Redesigning a minibinder against an Acinetobacter blue-light sensor

The starting design was a 94-residue helical minibinder, set against a protein of the "sensors of blue light using FAD" family from an unclassified Acinetobacter. Its second helix lay against a target helix, its third reached across to a strand and neighbouring loops, and its fourth met the target's C-terminal region.

Target sequence: MQQFSYASVSTADASRLLIDVREILNEARHFNFEHKISGALYYADGHYFQCLEGDETTLDILLQKLHKDKRHHQIRLFQRKNIEKKQFQEWSMKFVGRQSPVKQALIDMGFSQFTPTQFTQDQADYLIRFLTRAQDTDFNELQRNAV

Starting binder: SSFIEASFKEITPEQRAIIRIFLRFIREILDELEAAKDKRKRRYLREDLVFVLAQLFEYLSEPMQERIAKVMQDSSGGNFSDLRELIRQLSEEV

In silico complex, binder last:
């Protein structure tokens, strides 16, 4: 069983952003459920970061679809890993908002903005650990970070 | 609603249009949450709601951010009527 992550740049303008994100999530959650893929998606500052877990053959198919998707570009792939256990097993696609654990990870890495296309592998791995901890009931962090 | 404090930071007409889009999406998500019976679907809708709220928060005053955050924390049991009322209020003010 494998895990990999990637970063990319959204092609959406402000009026398209929520439409694109919702379409991406609906499509991914459906496909991933049908094919026993789990993962997480994070969006901030015009960038996506996604982590995917599943069978190698199915992940290869998904990677091909990823490269054809016009809702993003400038795709940066991080190293594929063999894993024994899924980190996002409860989710076909976990969607993580801009929360304090992710913001703290950015600060710890020395970033003032979310630019995952510039991450090292170690920085991508660090972000994945914070994404595994995010909870849908952890609303306390929504209010802290208006910039 | 309080006449003492504004709900929004200083916003441009262009930002007002974006805020209206966010508020519409929140109302749509809340409608879907009310109708959804599947636990997995409800969890995904709550995740989507948190995302749209995070985008909206950048335009809100700190007092309104705190008020929404508290209402969201209190809505963990699945009752979103207080949040829906705040969203209705914001829709009238923008």
């Amino acid at each position: 069983m494998q895990q990999f992550s990637y970063a990319s740049v959204s092609t959406a303008d402000a009026s398209r952003l929520l439409i694109d994100v919702r379409e991406i999530l609906n499509e991914a959650r459906h496909f991933n459920f049908e094919h026993k893929i789990s993962g997480a998606l994070y969006y901030a500052d015009g960038h996506y970061f996604q982590c995917l877990e599943g069978d190698e053959t199915t992940l290869d198919i998904l990677l091909q679809k990823l490269h054809k998707d016009k809702r993003h570009h400038q795709i940066r792939l991080f190293q594929r890993k063999n894993i024994e256990k899924k980190q996002f097993q409860e989710w076909s696609m976990k969607f993580v908002g801009r929360q304090s654990p992710v913001k703290q990870a950015l600060i710890d890495m020395g970033f003032s903005q979310f630019t995952p296309t510039q991450f090292t592998q170690d920085q991508a791995d660090y972000l994945i650990r914070f994404l595994t901890r995010a909870q849908d009931t952890d609303f306390n962090e929504l209010q802290r970070n208006a910039v | 609603s309080s006449f003492i404090e504004a709900s929004f930071k200083e916003i441009t007409p262009e930002q007002r249009a974006i805020i209206r889009i966010f508020l519409r999406f929140i109302r749509e998500i809340l409608d879907e949450l009310e109708a959804a019976k599947d636990k997995r679907k409800r969890r995904y809708l709550r995740e989507d709601l948190v995302f749209v709220l995070a985008q909206l928060f950048e335009y809100l005053s700190e007092p309104m951010q705190e008020r929404i955050a508290k209402v969201m924390q209190d809505s963990s049991g699945g009752n979103f009527s207080d949040l829906r009322e705040l969203i209705r209020q914001l829709s009238e003010e923008v």

All structures and outcomes here were computed rather than measured, with each change in binding reflecting how a structure prediction model rated that variant's interface. Every step mutated the working design, meaning the best binder so far, and was compared with it.

Step 1. Phe22Tyr added a hydroxyl to a helix 2 ring that rested on the target's Leu18. Predicted affinity increased, and the mutation was kept. Tyrosine made the same contact with no new hydrogen bond at this stage, so the contacts left the gain unexplained.

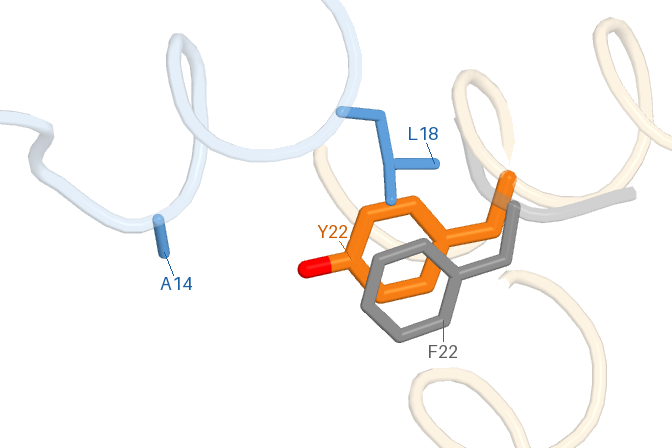
Phe22Tyr beside target Ala14 and Leu18, with the old side chain in gray, the new one in orange and target residues in blue. Only one of the repeated predictions is pictured each time, with dashes for its possible hydrogen bonds; the discussion ignores those that don't recur across predictions.

Step 2. Glu28Tyr and Glu58Gly replaced a glutamate that grazed target Arg22 and another with no consistent partner. Computed binding went down sharply, and the model could no longer place the binder with confidence. Glycine may have destabilized helix 3, or the lost negative charges may have mattered, but neither mutation was tested alone.

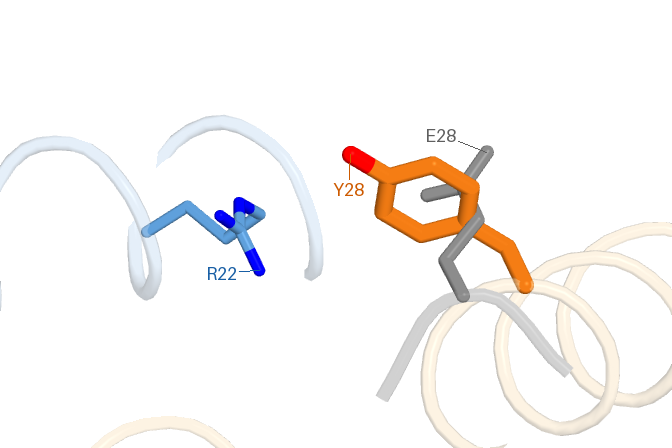
Glu28Tyr with target Arg22.

Step 3. Glu47Asp shortened a helix 3 side chain that formed a salt bridge with target Arg29 and hydrogen bonds to Trp91 and the Phe95 backbone, while lying close to the like-charged Asp136. Predicted binding was weaker. Aspartate lost those bonds yet remained near Asp136, probably too short to reach the useful partners.

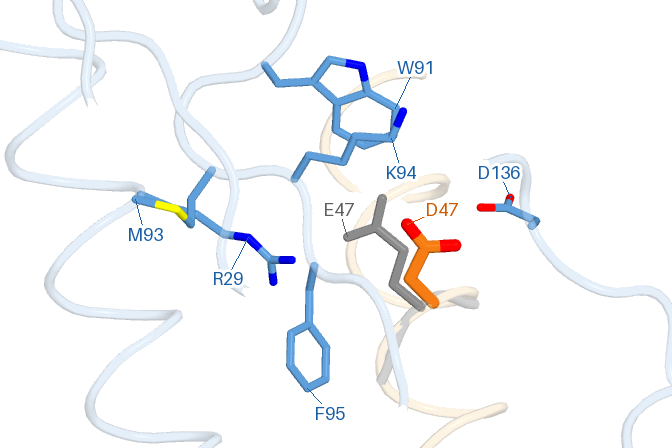
Glu47Asp among target Arg29, Trp91, Phe95 and Asp136.

Step 4. Arg43His changed a binder arginine that lay against target Trp91 and engaged both the charge and the backbone of Glu90. The variant scored far below the working design, with no reliable binding arrangement. Histidine is shorter and mostly neutral, so it likely could not replace arginine's hold on this loop.

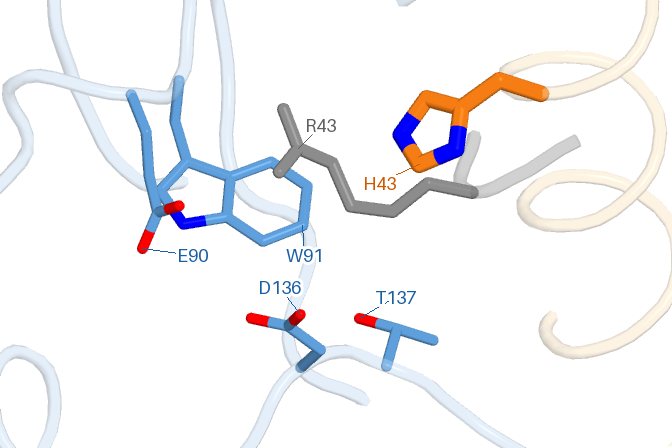
Arg43His near target Glu90, Trp91 and Asp136.

Step 5. Val52Ala and Gln55Leu altered helix 3 residues that both touched target Leu18. The pair was computed to be favorable and was carried forward. Ala52 kept its contact, while Leu55 covered target Leu17 as well as Leu18. On helix 2, Ile18 reached target Ser15, Ile29 met Arg22, and Tyr22 hydrogen-bonded to the Ala14 backbone, although the binder's Glu47 lost its bond to target Trp91. A smaller residue beside a more hydrophobic one may have let the helices settle closer, but the credit belongs to the pair.

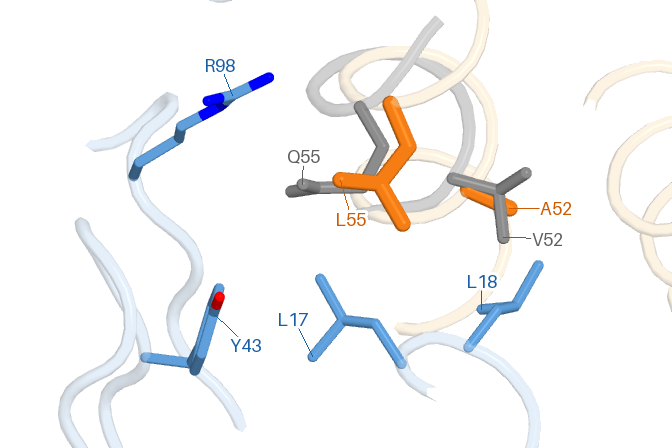
Gln55Leu and Val52Ala around target Leu17 and Leu18.

Step 6. Ala52Val and Leu55Met revisited the same positions, which sat over target Leu18 and, for Leu55, Leu17. Predicted affinity decreased. Valine still touched Leu18, but methionine only skimmed the leucines, and the recent helix 2 gains disappeared. A new hydrogen bond from binder Gln73 to target Gln143 apparently could not make up for the looser fit.

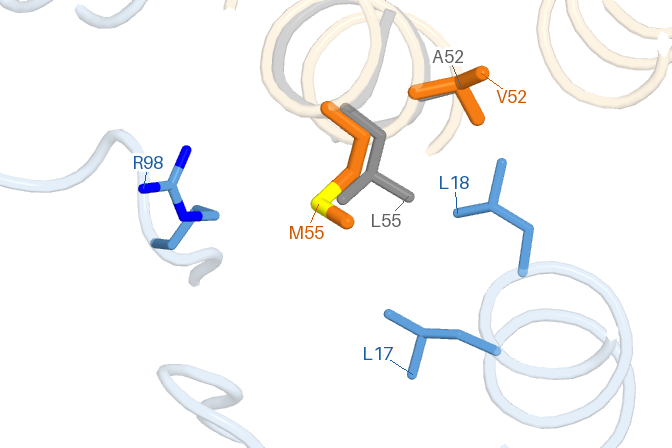
Leu55Met and Ala52Val near target Leu17, Leu18 and Arg98.

Step 7. Ile21Glu and Tyr44Ile replaced an isoleucine touching target Ser15 and a tyrosine that lay against Arg29 and Trp91 while hydrogen-bonding to the Ser92 backbone. Computed binding went down. The binder shifted, with Glu21 just brushing target Leu18 and Ile44 retaining only Arg29. Binder Arg43 and Glu47 also came away from target Trp91, suggesting a weakened hold on that loop, though either mutation could have contributed.

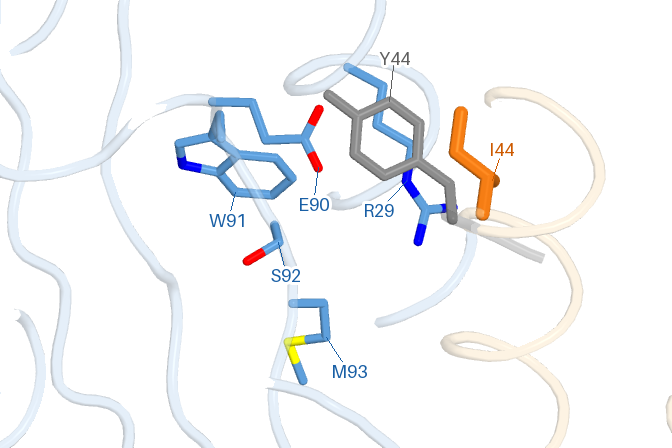
Tyr44Ile with target Arg29, Trp91 and Ser92.

Step 8. Tyr44His and Phe57Met exchanged that same tyrosine and a phenylalanine resting on target Leu142 and Ala146. The combination was computed to be unfavorable. Histidine stayed against target Arg29 and Trp91 but missed the Ser92 bond, and methionine found no lasting contact. Either loss could account for the decline.

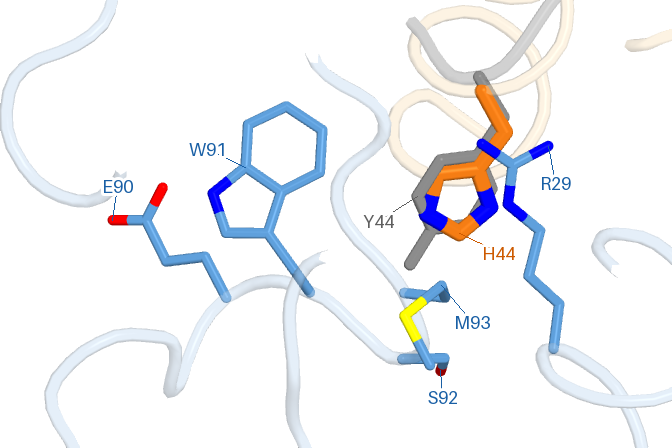
Tyr44His with target Arg29, Trp91 and Ser92.

Step 9. Glu32Arg reversed the charge of a helix 2 residue that was salt-bridged to target Arg22. Predicted binding was weaker. The new arginine sat near Arg22, so repulsion probably replaced attraction. Binder Glu28 picked up a salt bridge to that target arginine, but Asp48 lost its own.

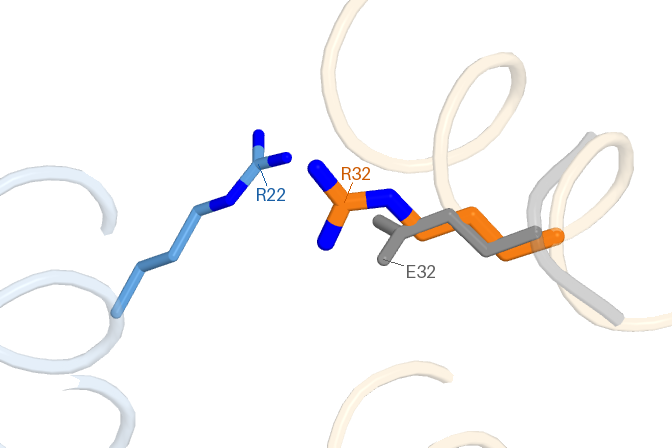
Glu32Arg with target Arg22.

Step 10. Gln65Arg put a positive charge on helix 4, where glutamine had touched target Ala146. The variant scored about level with the working design and was not adopted. Arginine had no stable partner, and binder Glu58 lost a salt bridge to target Arg98, so those interactions seemed to count for little.

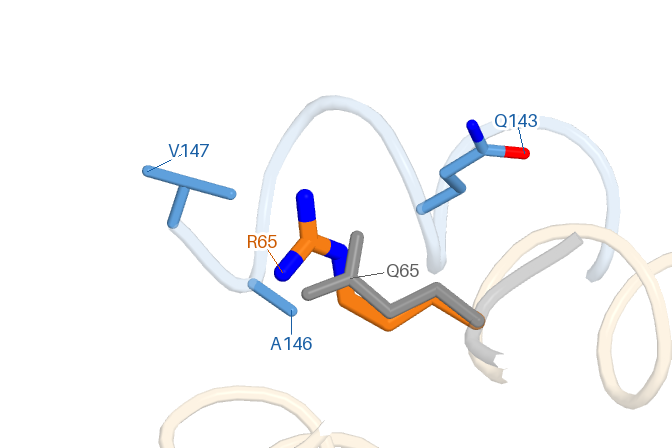
Gln65Arg near target Gln143, Ala146 and Val147.

Step 11. Glu47Gln and Gln65Lys changed the glutamate paired with target Arg29 and the glutamine beside Ala146. Computed binding went up, and both were kept. Gln47 hydrogen-bonded to target Arg29, held the Phe95 backbone and packed against Asp136, which also gained a salt bridge from binder Arg43. Lys65 showed no persistent contact here. Keeping glutamate's reach without its charge near Asp136 is a plausible explanation, although Gln47 was never tested alone.

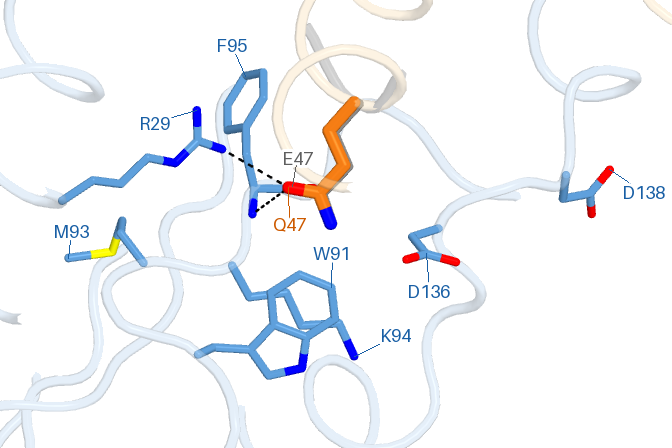
Glu47Gln among target Arg29, Trp91, Phe95 and Asp136.

Step 12. Phe51Tyr added a hydroxyl to the binder ring nestled among target Leu18, Val21, Tyr43 and Phe95. Predicted affinity decreased steeply. The new ring lost contact with target Tyr43, and binder Ile18 left Ser15. This largely hydrophobic pocket probably offered neither room nor a good partner for the hydroxyl.

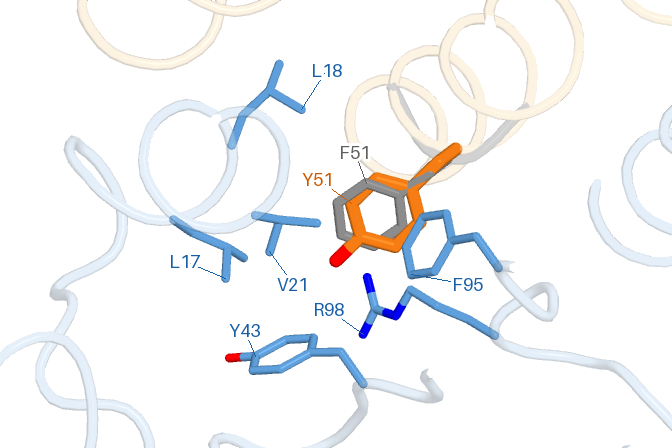
Phe51Tyr among target Leu18, Val21, Tyr43 and Phe95.

Step 13. Ala52Trp placed a large ring where a methyl group had touched target Leu18. The result scored far below the working design. Tryptophan still met Leu18 and some contacts formed elsewhere, but binder Ile18 left target Ala14 and Ser15, and Tyr22 lost its hydrogen bond. The bulk likely wedged that end of helix 2 away.

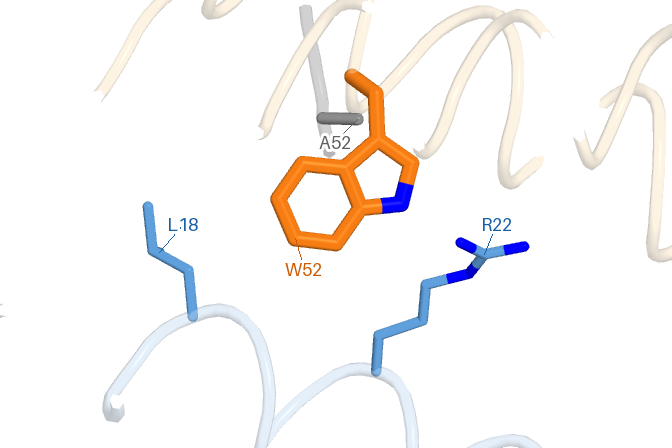
Ala52Trp with target Leu18 and Arg22.

Step 14. Arg40Gln replaced a helix 3 arginine in only glancing contact with target Phe33 and Glu90. Predicted binding was stronger, and the mutation joined the working design. Glutamine hydrogen-bonded to the Glu90 backbone, suggesting that a shorter, neutral side chain fitted this loop better.

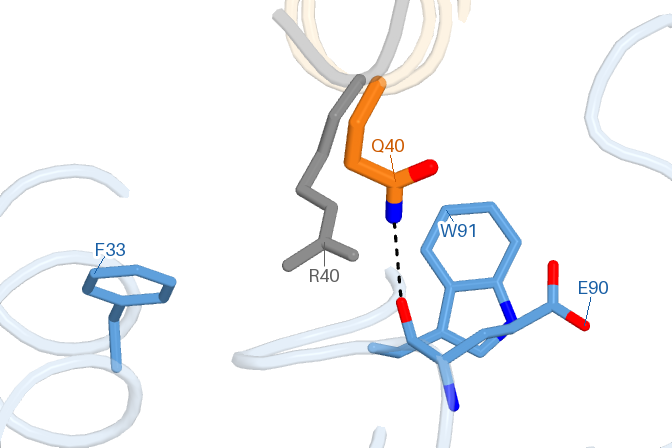
Arg40Gln near target Phe33, Glu90 and Trp91.

Step 15. Ile18Leu reshaped a helix 2 side chain touching target Ala14 and Ser15. Computed binding was essentially unchanged, so isoleucine stayed. Leucine kept only Ala14, and binder Tyr22 lost its contacts while Phe51 gained target Gly97. This edge of the interface appeared to tolerate some rearrangement.

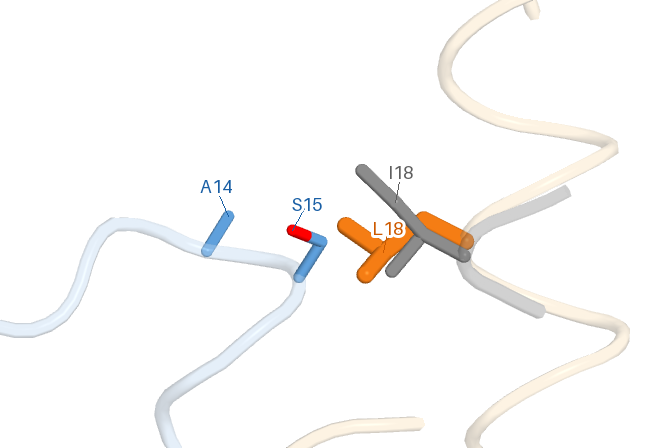
Ile18Leu with target Ala14 and Ser15.

Step 16. Tyr44Gln removed the ring that lay against target Arg29 and Trp91, along with its bond to Ser92. The change was computed to be strongly unfavorable. Glutamine held only Arg29, and the binder shifted, pulling Gln40 off target Glu90 and both Arg43 and Gln47 off Trp91. Isoleucine had accompanied a similar shift, whereas histidine had not, suggesting that a ring here helps seat helix 3.

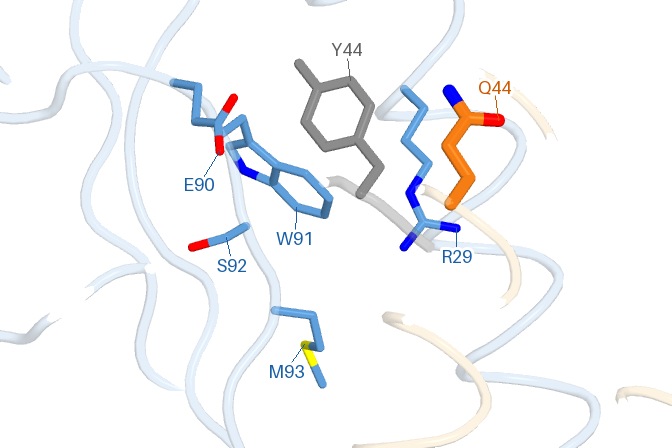
Tyr44Gln with target Arg29, Glu90, Trp91 and Ser92.

Step 17. Val50Thr introduced a hydroxyl into a helix 3 residue touching target Gln99 and Phe139. Predicted affinity held about steady, and valine was retained. Threonine lost Gln99 but kept Phe139, probably because its branched shape resembles valine's.

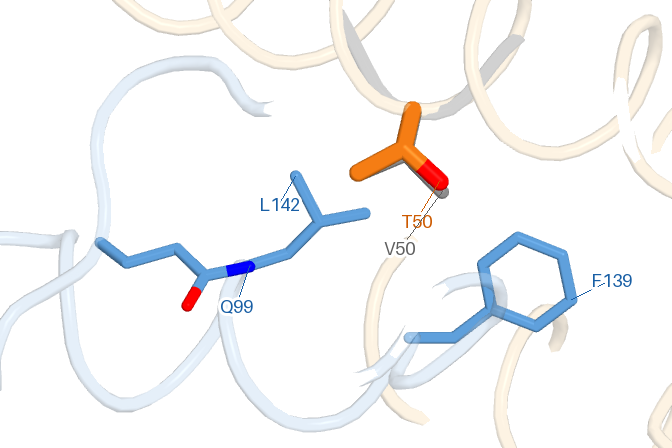
Val50Thr near target Gln99, Phe139 and Leu142.

The best design overall came from step 14 and carried Phe22Tyr, Arg40Gln, Glu47Gln, Val52Ala, Gln55Leu and Gln65Lys. It scored far above the starting design and had a confidently predicted interface, in which Lys65 did touch target Ala146.

Final binder: SSFIEASFKEITPEQRAIIRIYLRFIREILDELEAAKDKQKRRYLRQDLVFALALLFEYLSEPMKERIAKVMQDSSGGNFSDLRELIRQLSEEV

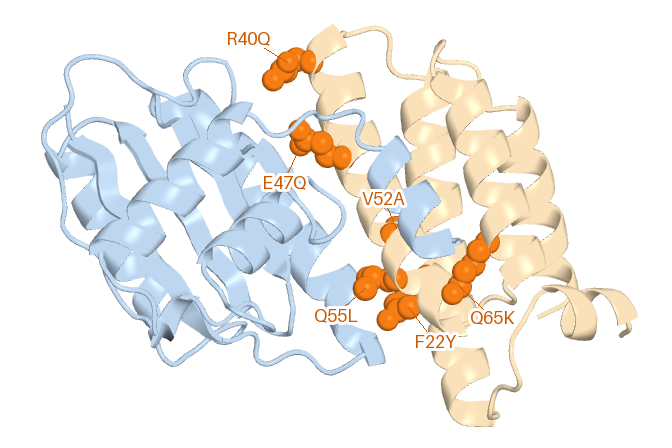
The whole final complex, with the target in pale blue, the binder in pale orange and side chains that differ from the start as orange spheres.

For this target, the predictions favor a close hydrophobic fit around its Leu18. On the binder, that means phenylalanine at 51, a small residue at 52 paired with leucine at 55, and tyrosine at 22. They disfavor a hydroxyl on the ring at 51 and bulk at 52.

Around the target's Arg29 and its Glu90 to Phe95 stretch, the predictions favor binder Arg43 and Tyr44, with glutamine at 40 and, on less direct evidence, at 47. Shortening position 47 to aspartate, placing histidine at 43 and removing the ring at 44 are changes to avoid. The target's Arg22 is best met by an acid at binder position 32 rather than another positive charge. Binder Phe57 covers target Leu142 and Ala146, though its value was not isolated, while positions 18, 50 and 65 tolerated the modest substitutions tried there.